# Mutating a nanobody against a Spo0A C-terminal domain protein

The target is the sporulation initiation factor Spo0A C-terminal domain-containing protein from Evtepia sp.

Target sequence: MGDRAEQMLRQWGVPPNYVGYAYLLDAADLFRQGVAPSPQLFETIAQRHGKRGFQVRKGMANVAKYLRTTAMGQAWRREQGRLLSHWDVIFLLWGAVGKGQP

Starting nanobody (VHH), numbered sequentially along the chain: QVQLQESGGGLVQPGGSLRLSCAASGSTISDNFLGWYRQAPGKQRELVAAILASGIAQYADSVKGRFTISRDNAKNTVYLQMNSLKPEDTAVYYCTATDEETDEQYWGQGTQVTVSS

Co-folded model of the target and the binder:
């Protein structure tokens, strides 16, 4: 799959074996369908996997924790004055692939 | 508890501009990501723009280059500058604030924007 979401996750260095990798790809698919980032996102993705929303959130949070150890995450903290969060990752992805269509 | 109050909506001709404001009270919004959503009749609510606590802004493709979101944490306020308005931008616009740690989300009452000759 040569889509922009997977390209971005690979460029960021997100390990494909993190469960959050798959959850973020699911989020990107929902964004392309016009679903916007919101806390409901976790529940929607969770239904696809027979999970709870908090498990999806945790999976994405673990990706953000990993990225904090990389040059990207360290630059983020220096430039933005705060640690990279799962919401930062979600919105970066939405901005790249999500196209809210009227 | 955060209360959000939108203002600045109205009727405007195509090609015109409006600036929406959303003042928050009850708590500071400096740790929240802030968003503007819109909903046209018969359409799903869509996120138009968001500005994170970090200050990073992201936009829906339909408004990139025309709309600008900004925040003034000292005034506890978020803004949406809307330029080059089109009839397709006609909608009720809602301000939101979401706590980045707890995911708790607050909504304003909405303000109508109508773009028509």

Every structure and binding outcome described here was predicted by computation, and none was measured.

## F33V and D103Y

With F33V and D103Y together, predicted binding deteriorated sharply from the starting design, which remained the baseline. The binder's Phe33, in CDR1, had rested against target Trp87 and Phe91. Its Asp103, in CDR3, had touched target Pro39, formed a salt bridge with Arg57 and hydrogen-bonded to Trp87. The mutant lost both an aromatic ring and a charge and could not be placed reliably on the target, so neither mutation can be blamed alone.

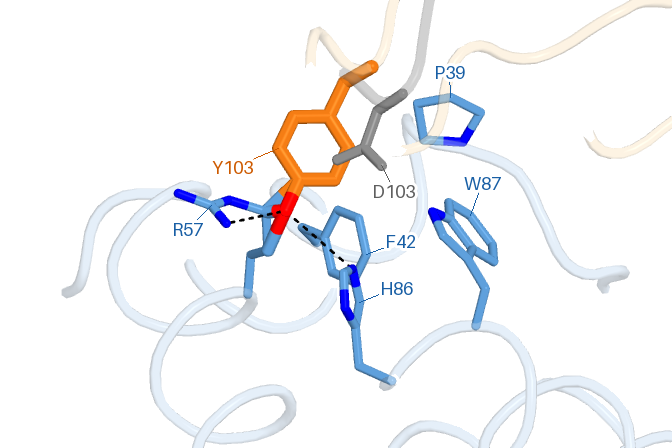
D103Y near target Pro39, Arg57 and Trp87, with the old side chain gray, the new one orange and target residues blue. Each close-up shows one of several predicted models, with close polar atoms joined by dashes; some don't hold up in repeat predictions, and the text doesn't count them.

## A53I

The A53I mutant's predicted engagement with the target intensified, and it became the baseline. In CDR2, isoleucine lay against target Arg82 as alanine had, perhaps covering more of the arginine's hydrocarbon stem. Other contacts shifted too: the binder's Phe33 gained target Asp88, its Tyr37 gained Ala36, its Leu52 exchanged Trp87 for Trp76, and its Gln58 left Phe91. The binder's Lys64 also no longer sat near the like-charged target Lys99.

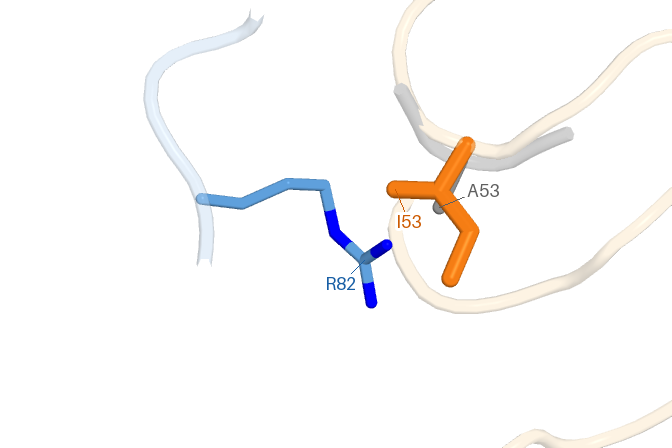
A53I beside target Arg82.

## Q105L

Relative to the baseline, Q105L was predicted to bind far worse. The binder's Gln105, in CDR3, had leaned on target Pro39, and the mutant had no dependable docked position. Leucine might seem a natural partner for proline, but glutamine's reach or neutral amide may have mattered more than hydrophobicity.

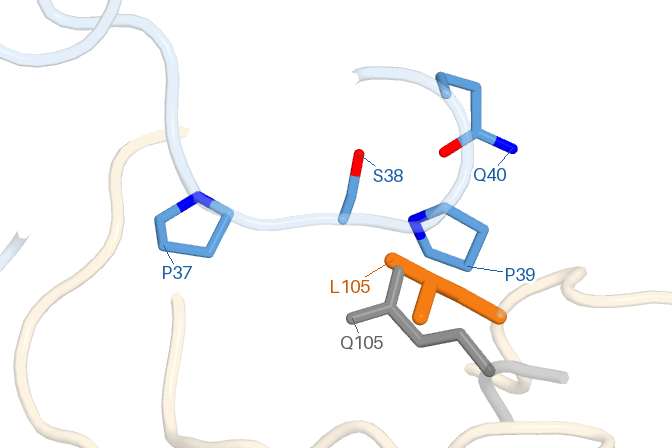
Q105L, overlaid on the earlier design's pose, near target Ser38 and Pro39.

## D103S

What D103S produced was much weaker predicted binding. In the baseline, the binder's Asp103 formed a salt bridge with target Arg57 and hydrogen bonds with His86 and Trp87. Serine kept the bond to Trp87 and touched Pro39, but lost the other partners. The binder's Phe33, Tyr37 and Leu52 also gave up the contacts gained with A53I. In this background, the few new contacts apparently could not make up for those losses.

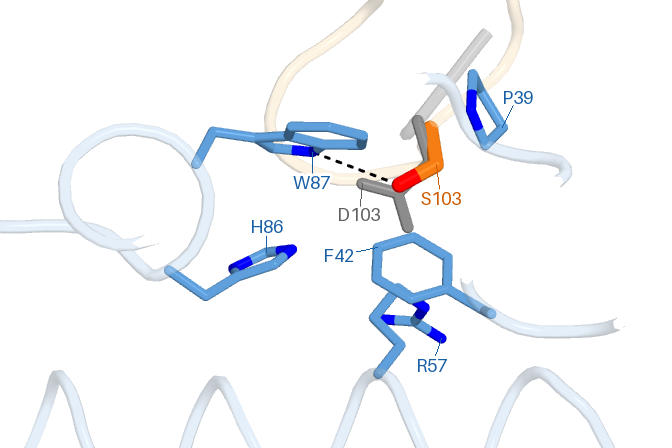
D103S among target Pro39, Arg57, His86 and Trp87.

## L52Y

Predicted binding after L52Y was far worse than that of the baseline. The binder's Leu52, in CDR2, had nestled among target Trp76, Asp88, Phe91 and Leu92. No convincing complex emerged with tyrosine, whose long, rigid side chain probably did not fit this largely hydrophobic site.

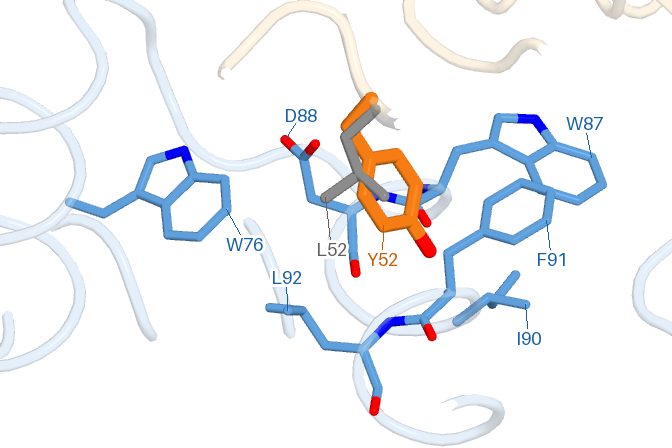
L52Y, overlaid on the earlier design's pose, near target Trp76, Asp88, Phe91 and Leu92.

## S54F

As for S54F, the binder was predicted to bind much worse. Its Ser54, in CDR2, had sat against target Gln80 and hydrogen-bonded to it. Phenylalanine's side chain cannot make that bond and needs far more room, either of which could explain why the mutant found no reliable placement.

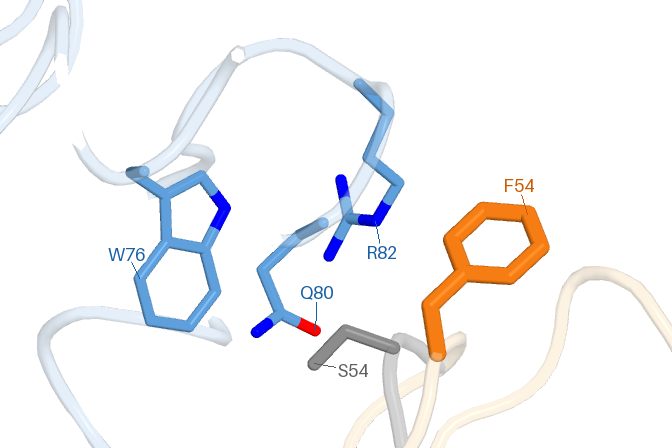
S54F near target Trp76, Gln80 and Arg82.

## I56P

With I56P, predicted binding fell steeply from the baseline. The binder's Ile56 had covered target Trp76 and Gln80, and the mutant's position on the target was uncertain. Proline offers less hydrophobic reach and restricts the backbone, so it may have distorted CDR2 as well.

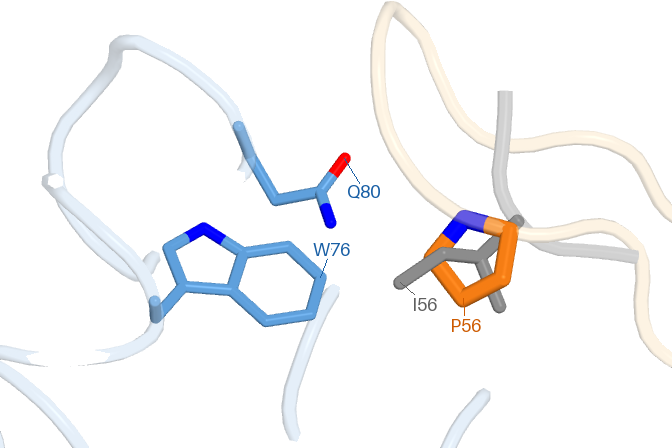
I56P beside target Trp76 and Gln80.

## F33M

The F33M mutant's predicted engagement with the target faded. Methionine still touched target Trp87 and Phe91, but both it and the binder's Leu52 lost contact with Asp88. A backbone hydrogen bond from the binder's Glu101 to target Arg57 appeared. A flexible chain probably matched the aromatic surface less well than phenylalanine's flat ring.

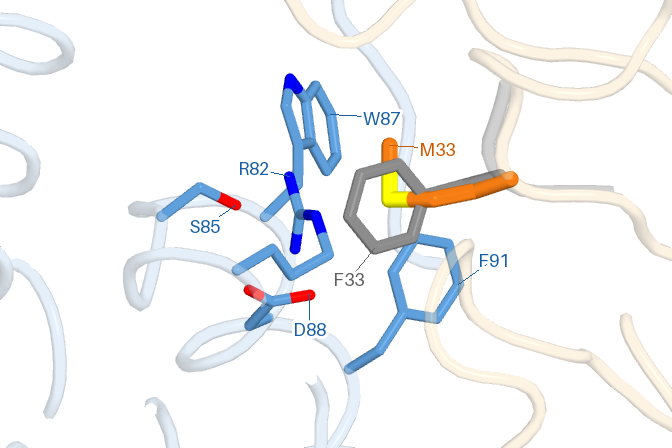
F33M near target Trp87, Asp88 and Phe91.

## I53L

Relative to the baseline, I53L was expected to bind far worse. The binder's Ile53 had lain along target Arg82, whereas its isomer gave no trustworthy complex. Leucine branches one carbon farther from the backbone. Since even alanine had supported a complex, an awkward shape seems likelier than too little hydrophobic surface.

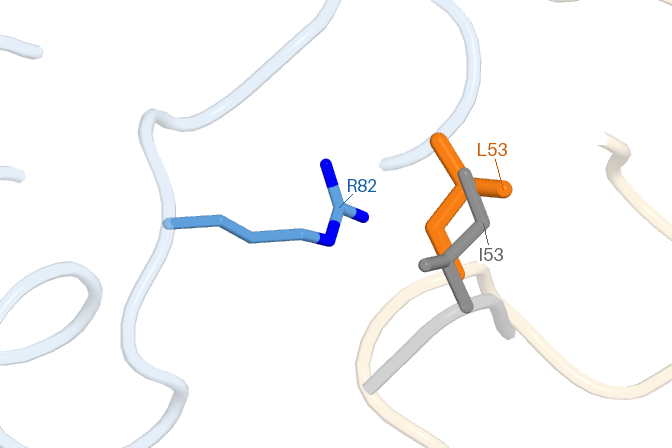
I53L beside target Arg82.

## Y59F

What Y59F produced was essentially unaltered predicted binding, and the baseline was kept. The binder's Tyr59, in CDR2, had only grazed target Trp94 and Gly95, and phenylalanine still brushed Trp94. The hydroxyl apparently contributed little at this edge of the interface.

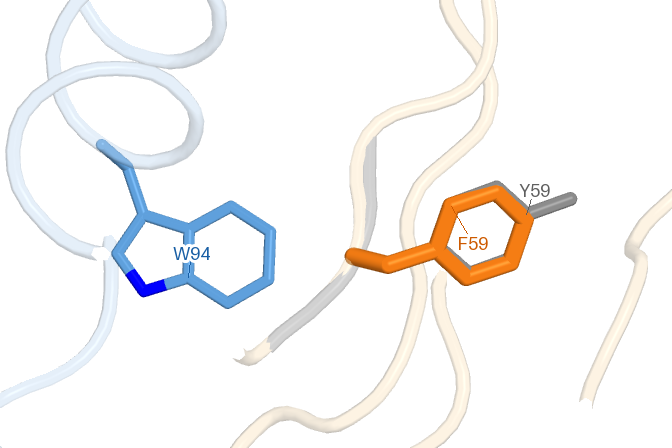
Y59F near target Trp94.

## A50R

Predicted binding after A50R was far below that of the baseline. The binder's Ala50, in CDR2, had set its methyl group against target Phe91. The mutant could not be docked with confidence, probably because a long, charged side chain did not suit such a close hydrophobic contact.

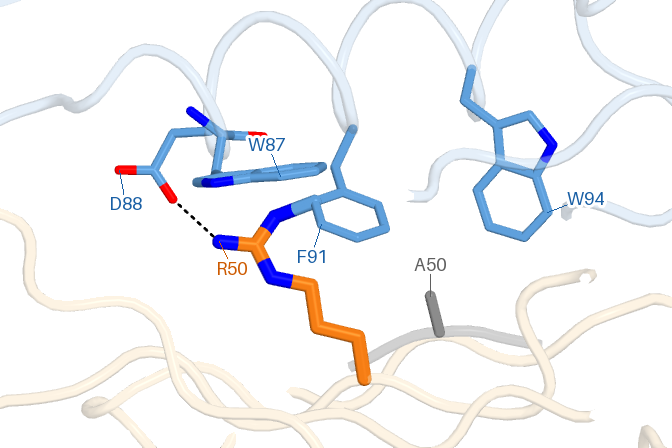
A50R near target Trp87, Asp88, Phe91 and Trp94.

## I53E and I56N

As for I53E with I56N, the binder was predicted to bind much worse. Its Ile53 had contacted target Arg82, and its Ile56 had contacted Trp76 and Gln80. Glutamate could in principle pair with arginine, and asparagine with glutamine, but no reliable complex emerged. The loss of hydrophobic surface may have been responsible, although the two effects cannot be separated.

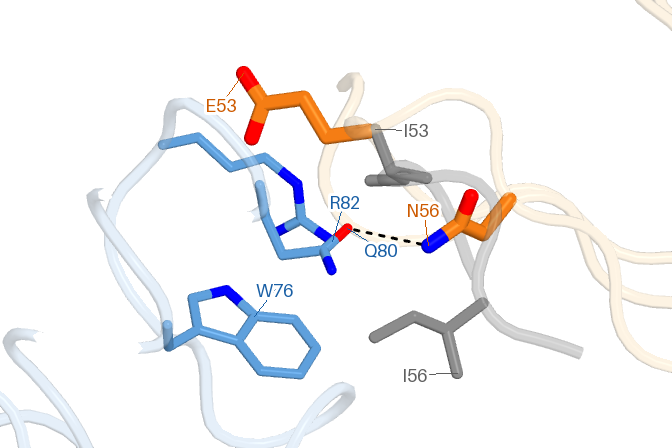
I53E and I56N near target Trp76, Gln80 and Arg82.

## L52G

With L52G, predicted binding deteriorated greatly. Glycine kept no lasting contact where the binder's Leu52 had met target Trp76, Asp88, Phe91 and Leu92. The binder's Ser54 redirected its hydrogen bonding to the backbone of target Gln80 and to Arg82. Taken with L52Y, this suggests a site that needs filling but has limited room.

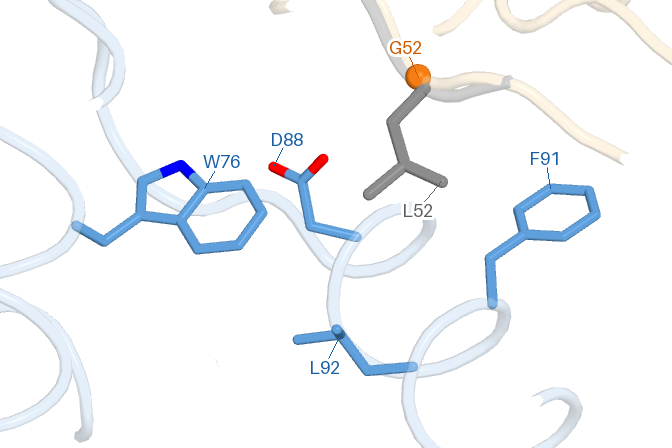
L52G near target Trp76, Asp88, Phe91 and Leu92.

## Q58L

The Q58L mutant's predicted engagement with the target strengthened, and it became the baseline, carrying A53I forward. The binder's Gln58, in CDR2, had touched target Leu92, Trp94 and Gly95. Leucine instead settled against Phe91 and Trp94, whose rings probably favored a hydrocarbon over an amide. The gain came even though the binder's Leu52 lost contact with target Asp88.

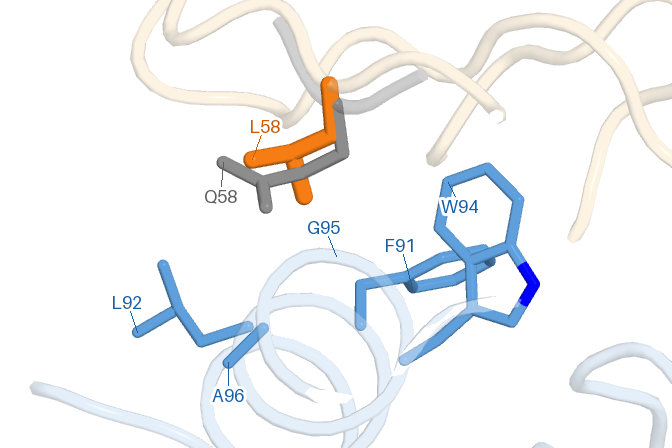
Q58L near target Phe91, Leu92, Trp94 and Gly95.

## Q105D

Relative to the new baseline, Q105D was predicted to bind far worse. The binder's Gln105 had rested on target Ser38 and Pro39, and aspartate left the mutant without a credible placement. With both a hydrophobic and an acidic replacement faring badly, glutamine's length and neutral polarity seemed to matter.

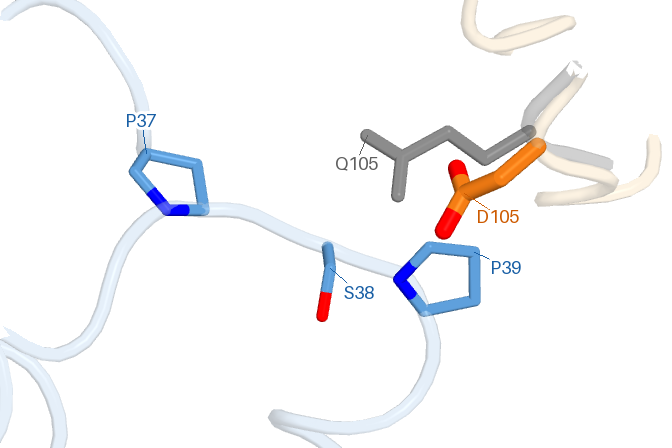
Q105D, overlaid on the earlier design's pose, near target Pro37, Ser38 and Pro39.

## I53L in the Q58L background

What I53L produced here was again much weaker predicted binding. This time leucine stayed against target Arg82, as isoleucine had. The binder's Glu46 lost a salt bridge with target Lys99, while its Glu100 no longer sat near the like-charged target Asp88. These changes do not clearly explain so large a drop, but the preference for isoleucine held in both backgrounds.

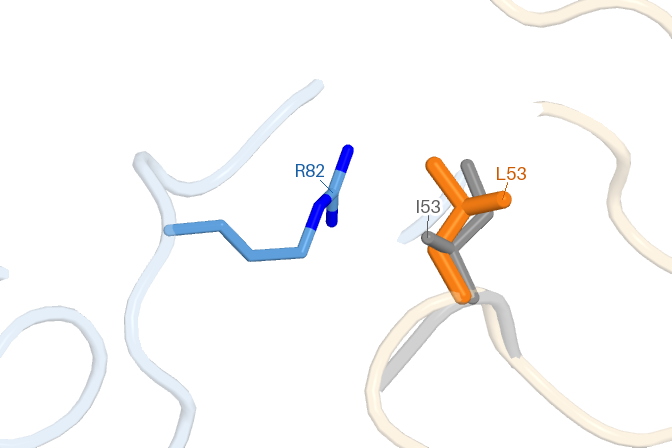
I53L beside target Arg82.

## T98I and D103S

Predicted binding after T98I and D103S was better than that of the baseline, and both mutations were carried forward. In CDR3, the binder's Thr98 had touched target Trp87, and isoleucine reached Phe91 as well. Its Ser103 kept a hydrogen bond to target Trp87 but gave up aspartate's contacts with Phe42, Arg57 and His86. The binder's Glu46 also lost its salt bridge with target Lys99, and its Gln105 left Ser38.

Added hydrophobic contact may have offset these losses. However, T98I was never tried alone, and the earlier D103S mutant lacked Q58L, so the credit cannot be divided. The salt bridge to target Arg57 was evidently dispensable in this combination.

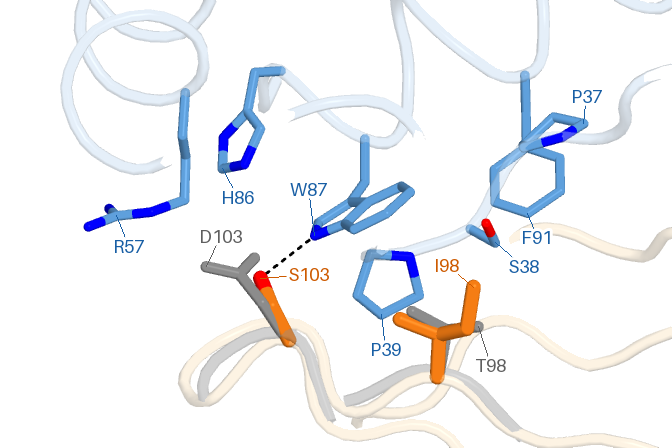
T98I and D103S near target Arg57, His86, Trp87 and Phe91.

## L58N

As for L58N, the binder was predicted to bind far worse than the baseline. Its Leu58 had bridged target Phe91 and Trp94, whereas asparagine touched Trp94 and Gly95 and missed Phe91. The binder's Ala60 also lost Trp94. Like the Q58L comparison, this suggested that an amide suited these rings less well than leucine.

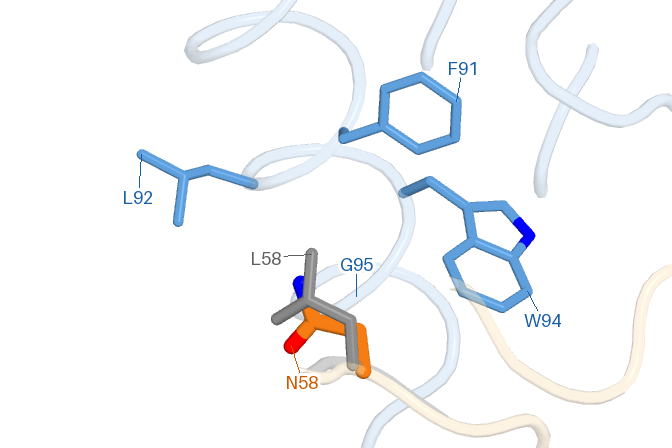
L58N near target Phe91, Trp94 and Gly95.

## The resulting design and the target's preferences

The best design carried A53I, Q58L, T98I and D103S. It had a confidently modelled interface and was predicted to bind far better than the starting nanobody.

Final sequence: QVQLQESGGGLVQPGGSLRLSCAASGSTISDNFLGWYRQAPGKQRELVAAILISGIALYADSVKGRFTISRDNAKNTVYLQMNSLKPEDTAVYYCTAIDEETSEQYWGQGTQVTVSS

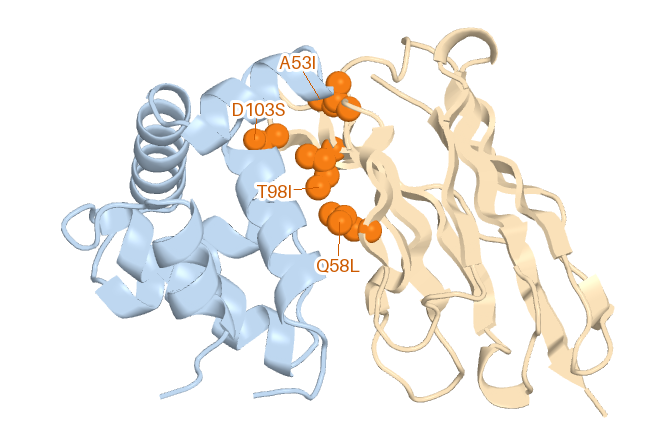
The whole final complex, with the target pale blue, the binder pale orange and side chains that differ from the start as orange spheres.

The predictions favored well-fitted hydrophobic side chains over the target's helical Trp87, Phe91 and Trp94. The binder supplied an aromatic ring at Phe33, a small side chain at Ala50, and medium aliphatic ones at Leu52, Leu58 and Ile98, all touching target Phe91. Nearby, the binder's Ile53 suited target Arg82, and its Ile56 suited Trp76 and Gln80.

Around this core, the predictions favored small or neutral polar groups: the binder's Ser54 at target Gln80 and its Gln105 at Pro39. At binder position 103, both aspartate and serine hydrogen-bonded to target Trp87, but serine was favored only alongside Ile98 and Leu58. The binder's framework Tyr37, Leu47 and Ala60 together met target Ala36, Pro37 and Trp94, and its Glu100 paired with Arg82, though none of these was varied.

The predictions disfavored bulky replacements at binder positions 50, 52 and 54, methionine at 33, glycine at 52, leucine at 53, proline at 56, amides at 58, and leucine or aspartate at 105. Hydrophobicity appeared to help only where the side chain's shape also fitted.